Biochemist: What surface does this nanobody cover on its target, elongation factor 1-beta from Thermoprotei?

The target sequence is MSSGSSYGQVVVVMKIYPKGVEVDLKDIVNEFKERIDQKYRILKWEEEYIAFGYKALRLYVLAPEELEGGTEELENIAKSIEAVDNVDIELVSRVMF

The starting nanobody is QVQLQESGGGLVQAGGSLRLSCAASGSISGIIARGWYRQAPGKQRELVAHSTFDGTTDYADSVKGRFTISRDNAKNTVYLQMNSLKPEDTAVYYCNAYSMRSPDTFSLYWGQGTQVTVSS

Predicted complex (target, then binder):
């Protein structure tokens, strides 16, 4: 823990929509992990059932609170993944201590 | 409230091994990620190992291949197996936990730390 720091952390909750039902969501998680900078860290991920076997991926990403450009870098990284169709930011919430 | 208690630190010869433990108690059902950090005198606290609930792990480059984070869910305990220890691994080791109490509420908890000293 940083003494005297004015910067905190947030959790960015991202919803990632794969291109099809056959996409293994773990592969998206692994590729995202490989592409993010070390200032980001995945805390949790889960599947969200949508319909007809189609599932979306929800990622919980730890990030610095005062990030230039907000969530844009994370969104662009997720969209760059071949198996990804769309990305939404569901929530940005401060980590309390 | 989550309480974290580290144990297993001590003095060990270079090349030796230690296993650190971090037991979690209190409101533990919301914990989504656990990690180990270390801080040597005069240095910033640094990540050693991180583990998510789903088993995703990250390690600092300086410990890859030597340290392993693992979890015993029945005991609410995470471990750090430290092999091939070097004098530069000497530090206070802290565990932490990120907790999600509701879909929009996140908290960070730290343990008190345990000293690891590696002699040459």
């Amino acid at each position: 823990m940083s003494s005297g720091s004015s910067y905190g952390q947030v959790v960015v909750v991202m919803k990632i929509y794969p291109k099809g039902v056959e996409v293994d969501l773990k592969d998206i998680v692994n590729e995202f992990k490989e592409r993010i900078d070390q200032k980001y860290r995945i805390l949790k991920w889960e599947e969200e059932y949508i319909a007809f076997g189609y599932k979306a991926l929800r990622l919980y990403v730890l990030a610095p609170e005062e990030l230039e450009g907000g969530t844009e870098e994370l969104e662009n990284i997720a969209k760059s993944i071949e198996a990804v169709d769309n990305v939404d930011i569901e929530l940005v919430s401060r980590v309390m201590f | 409230q989550v309480q974290l208690q580290e144990s297993g630190g001590g003095l060990v010869q270079a090349g030796g091994s230690l296993r650190l433990s971090c037991a979690a108690s209190g409101s533990i059902s919301g914990i989504i990620a656990r990690g180990w950090y270390r801080q040597a005198p005069g240095k910033q606290r640094e990540l050693v190992a991180h583990s998510t609930f789903d088993g995703t792990t990250d390690y600092a480059d300086s410990v890859k291949g030597r340290f392993t984070i693992s979890r015993d869910n029945a005991k609410n305990t995470v471990y750090l197996q430290m092999n091939s220890l070097k004098p530069e691994d000497t530090a206070v080791y802290y565990c932490n936990a990120y907790s999600m109490r509701s879909p929009d509420t996140f908290s960070l908890y730290w343990g008190q730390g345990t000293q690891v000293t590696v002699s040459s």

Structural biologist: It covers a face of beta strands, an adjacent helix and the C-terminal tail. The structures and binding outcomes here are all computed, not measured. Numbering runs sequentially along each chain, without an antibody scheme.

Biochemist: How would you characterise the binding outcome of D58P, in CDR2?

Structural biologist: Predicted binding is impaired. D58 forms a salt bridge with target K33, whereas proline is uncharged and finds no steady partner. Hydrogen bonds from binder H50 to the target's I42 backbone and from the binder's T57 backbone to K33 also disappear, so proline may distort its surroundings.

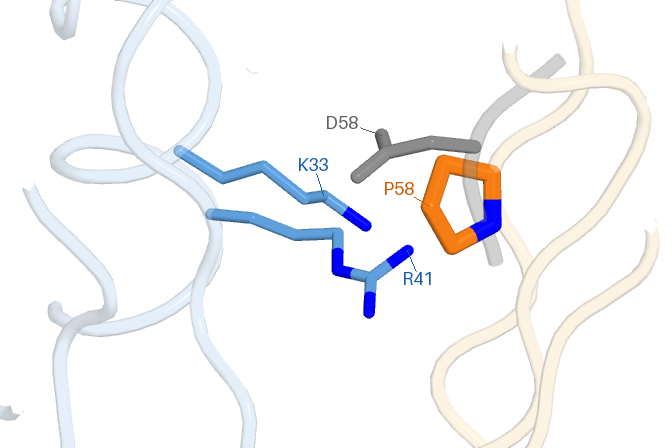
D58P near target K33 and R41, with the old side chain gray, the new one orange and target residues blue. Each close-up shows one of several predicted models, with close polar atoms joined by dashes; a bond that most other predictions lack is treated as absent in the text.

Biochemist: Suppose M100F were present in CDR3. Would this be a poorer binder?

Structural biologist: Yes, a far poorer one in the prediction. M100 rests against target K44 and Y60. With phenylalanine the complex cannot be placed reliably; perhaps a rigid ring doesn't fit where a flexible chain does.

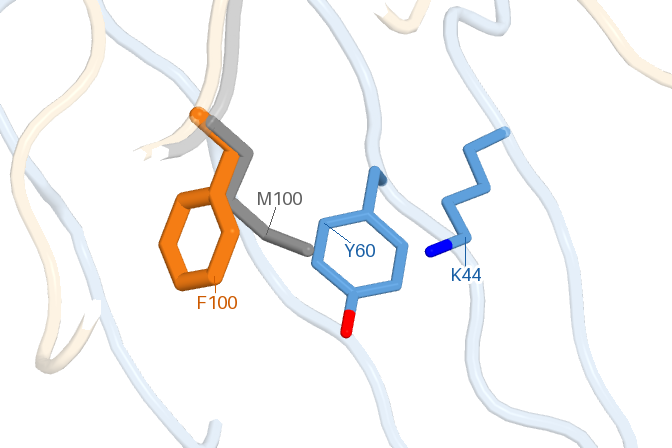
M100F with target K44 and Y60.

Biochemist: Rate A33V, in CDR1: helps, hurts or neutral?

Structural biologist: It hurts predicted binding badly. Both residues touch target L43, but binder H50 loses its hydrogen bond to the target's I42 backbone. I infer that the extra bulk pushes the surfaces out of alignment.

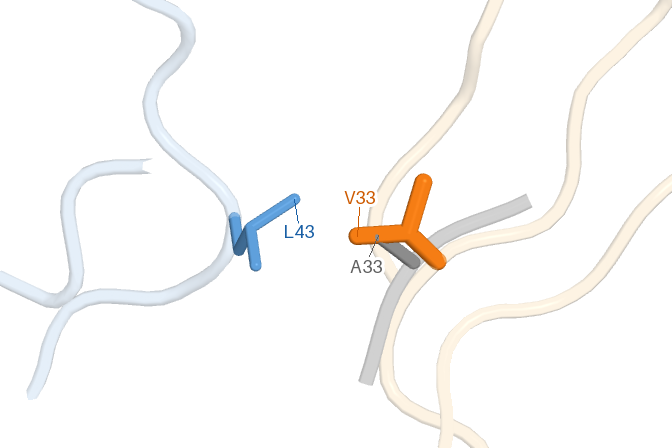
A33V with target L43.

Biochemist: What's the verdict on F53L, in CDR2?

Structural biologist: Favorable: stronger predicted binding, so it enters the working design. F53 only grazes target L43 and leucine makes no lasting contact, which leaves the gain unexplained.

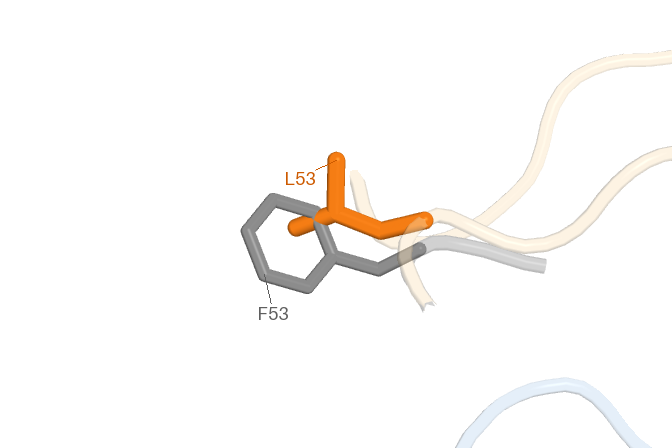
F53L, with no target residue close enough to draw.

Biochemist: Would swapping the working design for its S107Y variant, in CDR3, improve our hit?

Structural biologist: Yes, a predicted improvement, and it carries forward. Serine just brushes target V95 and M96, while tyrosine lies against M96, plausibly because a broad ring suits methionine's nonpolar chain. Binder R45 and W110 also pick up M1 and S2 at the target's N-terminus, with W110 leaving target F97.

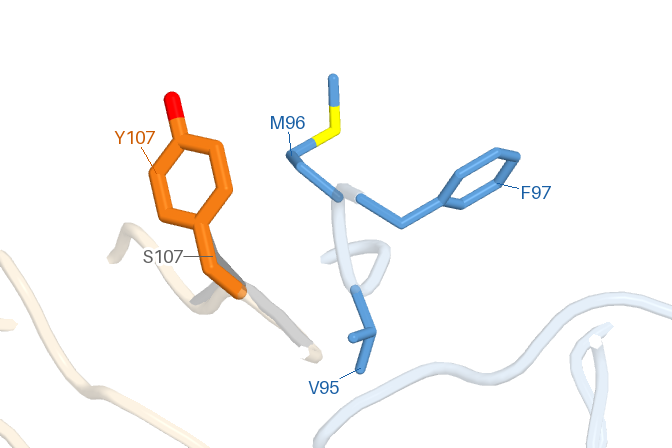
S107Y with target V95, M96 and F97.

Biochemist: How is the thermodynamic favorability of binding affected by I32V in CDR1 together with D54F in CDR2?

Structural biologist: It is predicted to go down. I32 spans target L43 and K44, but the shorter valine reaches only K44. D54 leans on and hydrogen-bonds to target W45, whereas phenylalanine has no steady contact. The N-terminal contacts go too. Either mutation could be responsible.

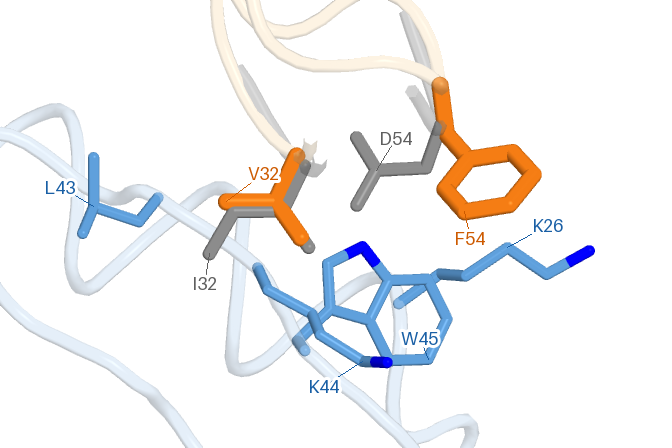
I32V and D54F with target K26, L43, K44 and W45.

Biochemist: Characterise the outcome of I32Y.

Structural biologist: Severely impaired binding is predicted. Tyrosine still meets target L43 and K44, but the framework hydrogen bond from binder Y37 to target R41 is lost, as is the contact with target S2. The larger ring may shift how the nanobody sits.

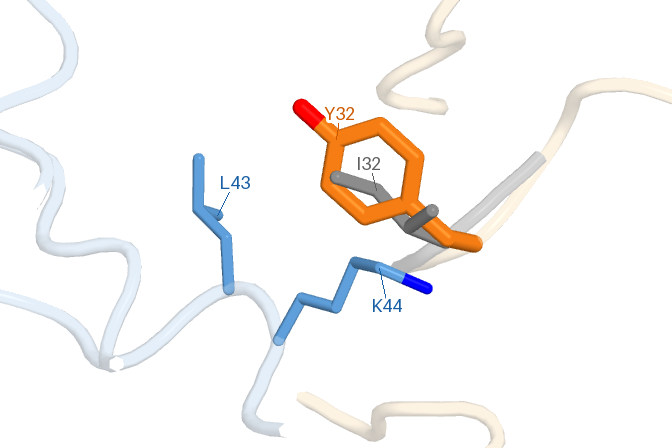
I32Y with target L43 and K44.

Biochemist: Suppose D54F were present alone. Would that make a poorer binder?

Structural biologist: Yes, a poorer one is expected. This time the ring lies against target K44 and W45, but it cannot supply aspartate's hydrogen bond to W45, and the N-terminal contacts vanish. Nonpolar contact apparently doesn't replace that polar pairing.

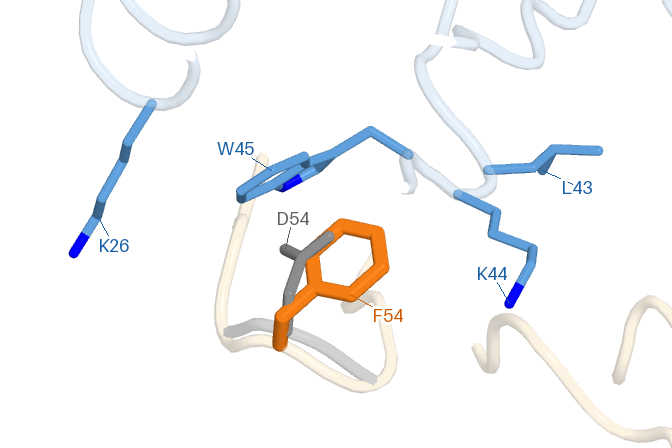
D54F with target K26, L43, K44 and W45.

Biochemist: How do you rate M100L?

Structural biologist: It hurts predicted binding. Methionine reaches target K44 and Y60, while leucine merely skims Y60, and the target S2 contact also drops out. Together with the phenylalanine result, this suggests a need for a long, unbranched chain.

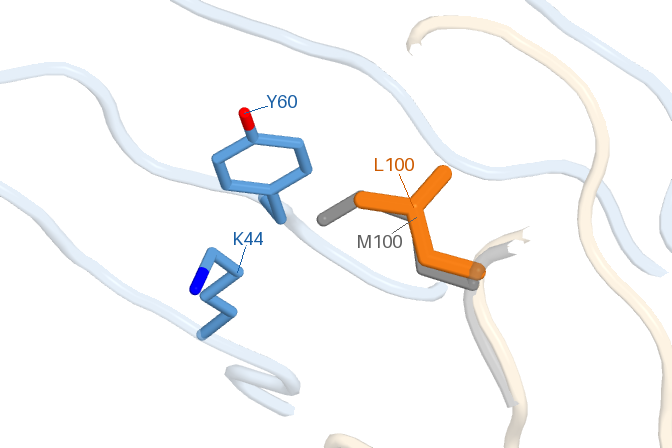
M100L with target K44 and Y60.

Biochemist: And the verdict on F106I, in CDR3?

Structural biologist: Unfavorable: much weaker predicted binding. In the working design, F106 nestles among target V11, Y60, S93 and V95, and its backbone bonds to that of M96. Isoleucine keeps that bond, but its side chain reaches only V11. The loop gains backbone hydrogen bonds with target S93 and R94, while binder Y98 loses target V95 and binder D104 loses target L91. The new bonds seem a poor trade for the ring's coverage.

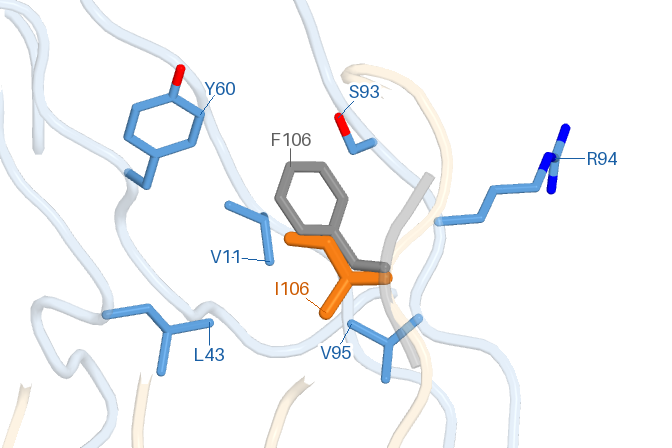
F106I with target V11, Y60, S93, R94 and V95.

Biochemist: Would switching to Y98L, also in CDR3, be an improvement?

Structural biologist: No, a major predicted setback. Y98 hydrogen-bonds to target Q9 and covers L43, L62 and V95. Leucine yields no trustworthy model of the complex. It lacks both the hydroxyl and the ring, and either may matter.

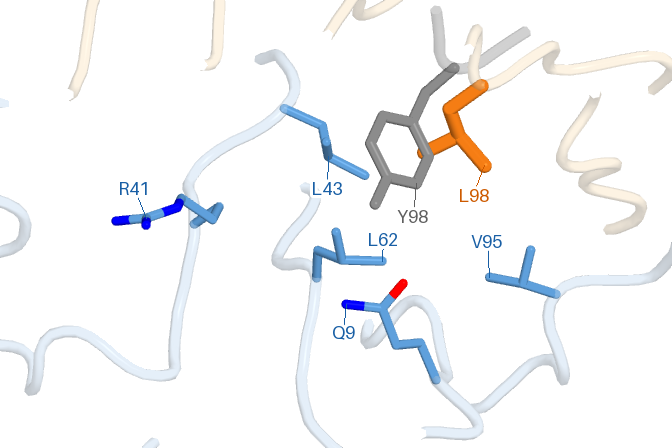
Y98L with target Q9, L43, L62 and V95.

Biochemist: What happens to the favorability of binding with D58N plus Y107L?

Structural biologist: The computed favorability falls. Neutral asparagine gives up the salt bridge to target K33 and only grazes R41. Leucine still touches target M96, as tyrosine does, and the N-terminal contacts are lost. The missing charge is a plausible cause, but the pair doesn't isolate it.

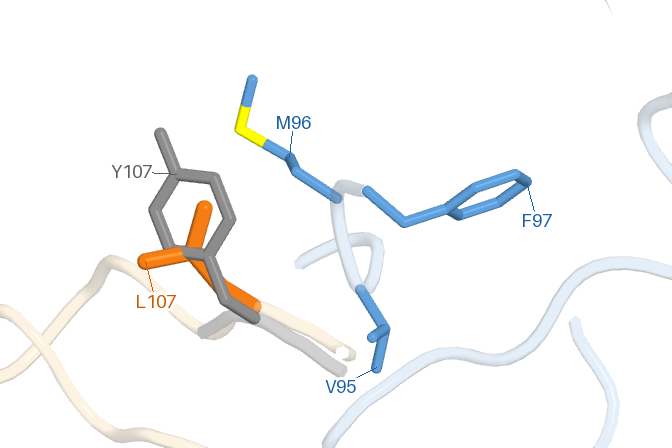
Y107L with target V95, M96 and F97.

Biochemist: How would you describe the outcome of L108F, in CDR3?

Structural biologist: Predicted binding is impaired. Both residues make a backbone hydrogen bond with target M96. The ring adds contact with target V95 and F97, while the N-terminal contacts disappear. That doesn't clearly explain the decline, but touching more of the tail is no guarantee of a gain.

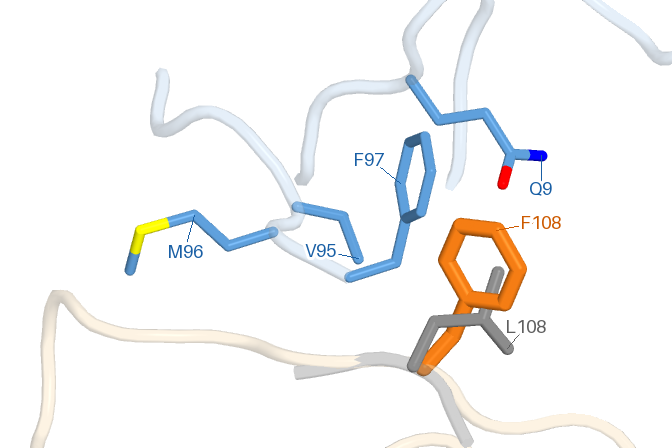
L108F with target V95, M96 and F97.

Biochemist: Suppose I32T and Y107R were both present. A poorer binder?

Structural biologist: Yes, predicted to be much poorer. Threonine stays against target K44 but trades isoleucine's nonpolar contact with L43 for a hydrogen bond to its backbone. Arginine retains target M96 and adds F97, including a bond to its backbone. Meanwhile binder D58 loses its salt bridge, and binder F106 shifts from target S93 toward L43. The interface seems disturbed, though I can't divide the blame.

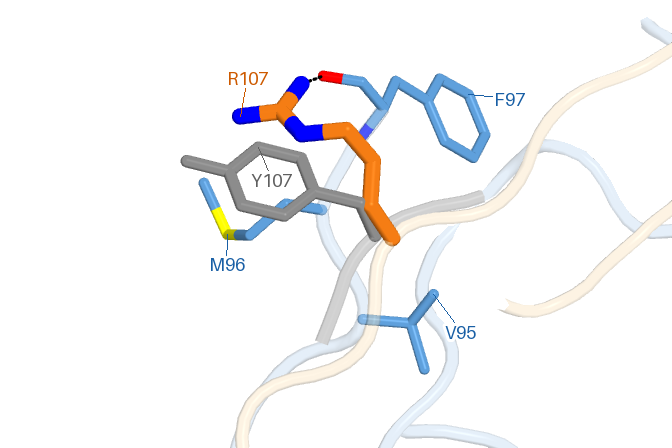
Y107R with target V95, M96 and F97.

Biochemist: Does D54I combined with F106I help, hurt or do neither?

Structural biologist: It hurts greatly in the prediction, and no dependable binding arrangement emerges. It removes both the aspartate that bonds to target W45 and the ring beside target V11 and Y60. F106I is already very damaging alone, so D54I's share is unknown.

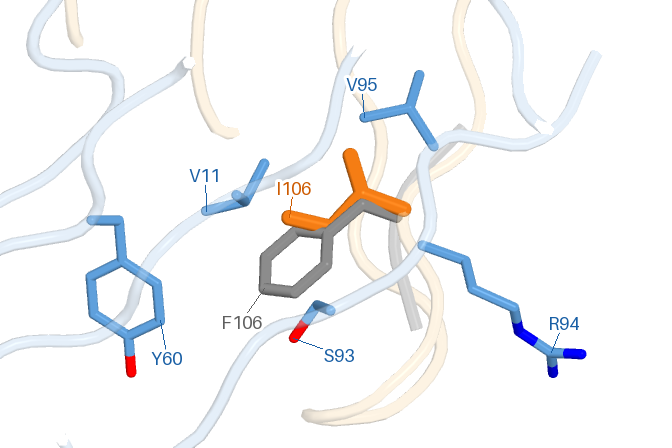
F106I with target V11, Y60, S93, R94 and V95.

Biochemist: What's the verdict on T56V with T57D, in CDR2?

Structural biologist: Favorable: binding is modelled as stronger, and both join the working design. Valine keeps threonine's contact with target K33 and adds I42, which suits a methyl replacing a hydroxyl. Position 57 bonds to K33 through its backbone either way, though a negative charge might complement that lysine. Binder D54 also gains contact with target K44. Neither mutation can take sole credit. The N-terminal contacts vanish here too, so they appear dispensable.

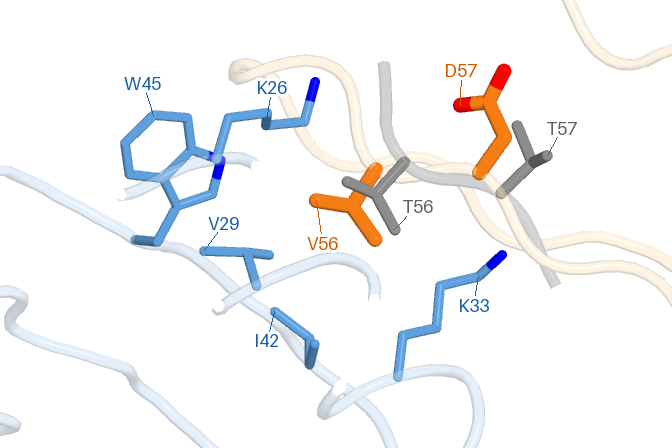
T56V and T57D with target V29, K33, I42 and W45.

Biochemist: Would swapping in F106M improve on that?

Structural biologist: No, a predicted setback. Methionine keeps target V11 and the backbone bond with M96, but exchanges Y60 and S93 for L43. Binder D104 also loses its backbone bond to target S93. A flexible chain seems an incomplete substitute for the flat ring.

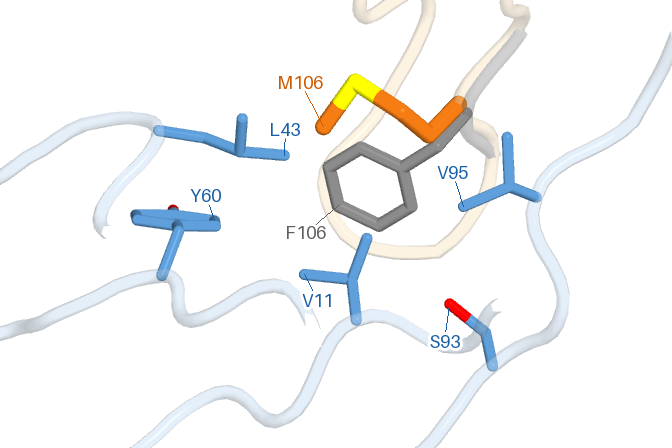
F106M with target V11, L43, Y60 and S93.

Biochemist: How is the favorability of binding affected by D57S with Y107W?

Structural biologist: It is essentially unaffected in the prediction, so the working design stays. Serine preserves the backbone bond to target K33, and tryptophan extends from target M96 to F97. Both positions may be tolerant, or the effects may cancel.

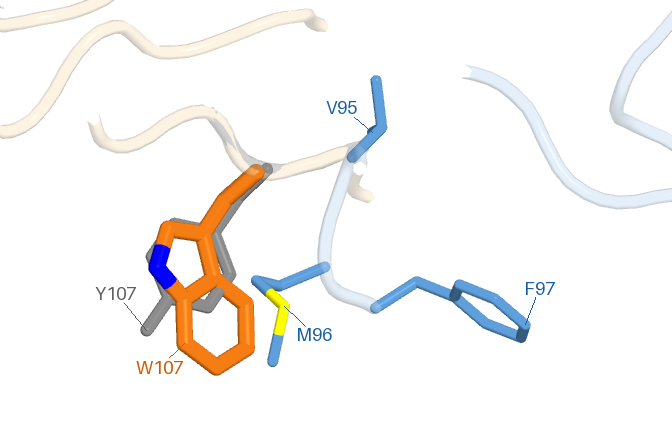
Y107W with target V95, M96 and F97.

Biochemist: Characterise the outcome of F106L.

Structural biologist: Predicted binding is severely impaired. Leucine touches target V11 and V95 and keeps the backbone bond with M96, but misses Y60 and S93. Binder M100 lets go of target K44, and binder D104 of target L91 and S93. The ring probably helps seat the surrounding loop.

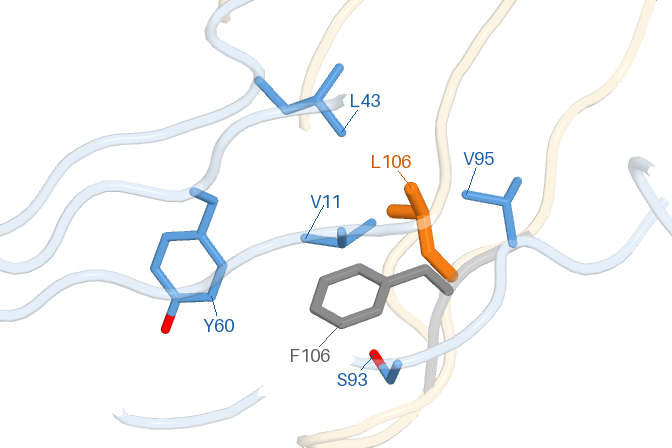
F106L with target V11, Y60, S93 and V95.

Biochemist: Which design comes out best overall?

Structural biologist: The one carrying F53L, T56V, T57D and S107Y. It is predicted to bind far better than the start, with a confidently modelled interface.

Its sequence is QVQLQESGGGLVQAGGSLRLSCAASGSISGIIARGWYRQAPGKQRELVAHSTLDGVDDYADSVKGRFTISRDNAKNTVYLQMNSLKPEDTAVYYCNAYSMRSPDTFYLYWGQGTQVTVSS

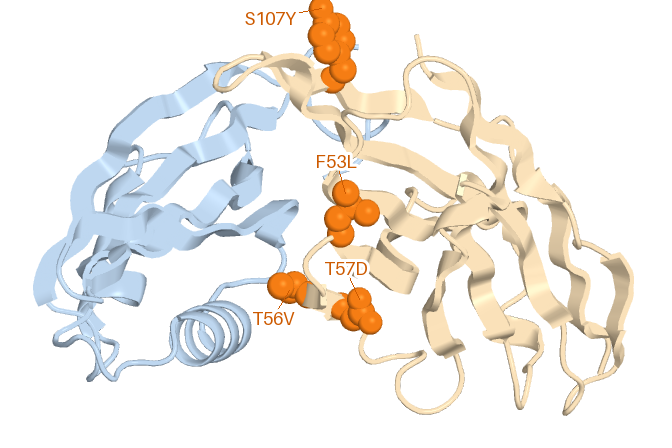
The final complex, with the target pale blue, the binder pale orange and the side chains that differ from the start as orange spheres.

Biochemist: So what does this target want from a binder?

Structural biologist: In CDR3, the predictions favor aromatic rings over the target's strands: Y98 by target Q9, L43 and L62, and F106 by target V11, Y60 and S93. They favor flexible M100 against target K44 and Y60. Along the tail, binder positions 106 and 108 make backbone bonds to target M96, and tyrosine is preferred to serine between them.

In CDR1, they favor I32 and a small A33 against target L43. In CDR2, they favor leucine at 53, D54 bonding to target W45, and V56 with D57 beside target K33. D58 is worth keeping, although the final model shows it touching K33 without a salt bridge. The hydrogen bonds from binder Y37 to target R41 and binder H50 to target I42 also look worth preserving.

They argue against extra bulk at binder positions 32, 33 and 108, leucine or phenylalanine at 100, proline at 58, phenylalanine at 54, and aliphatic replacements for the rings at 98 and 106.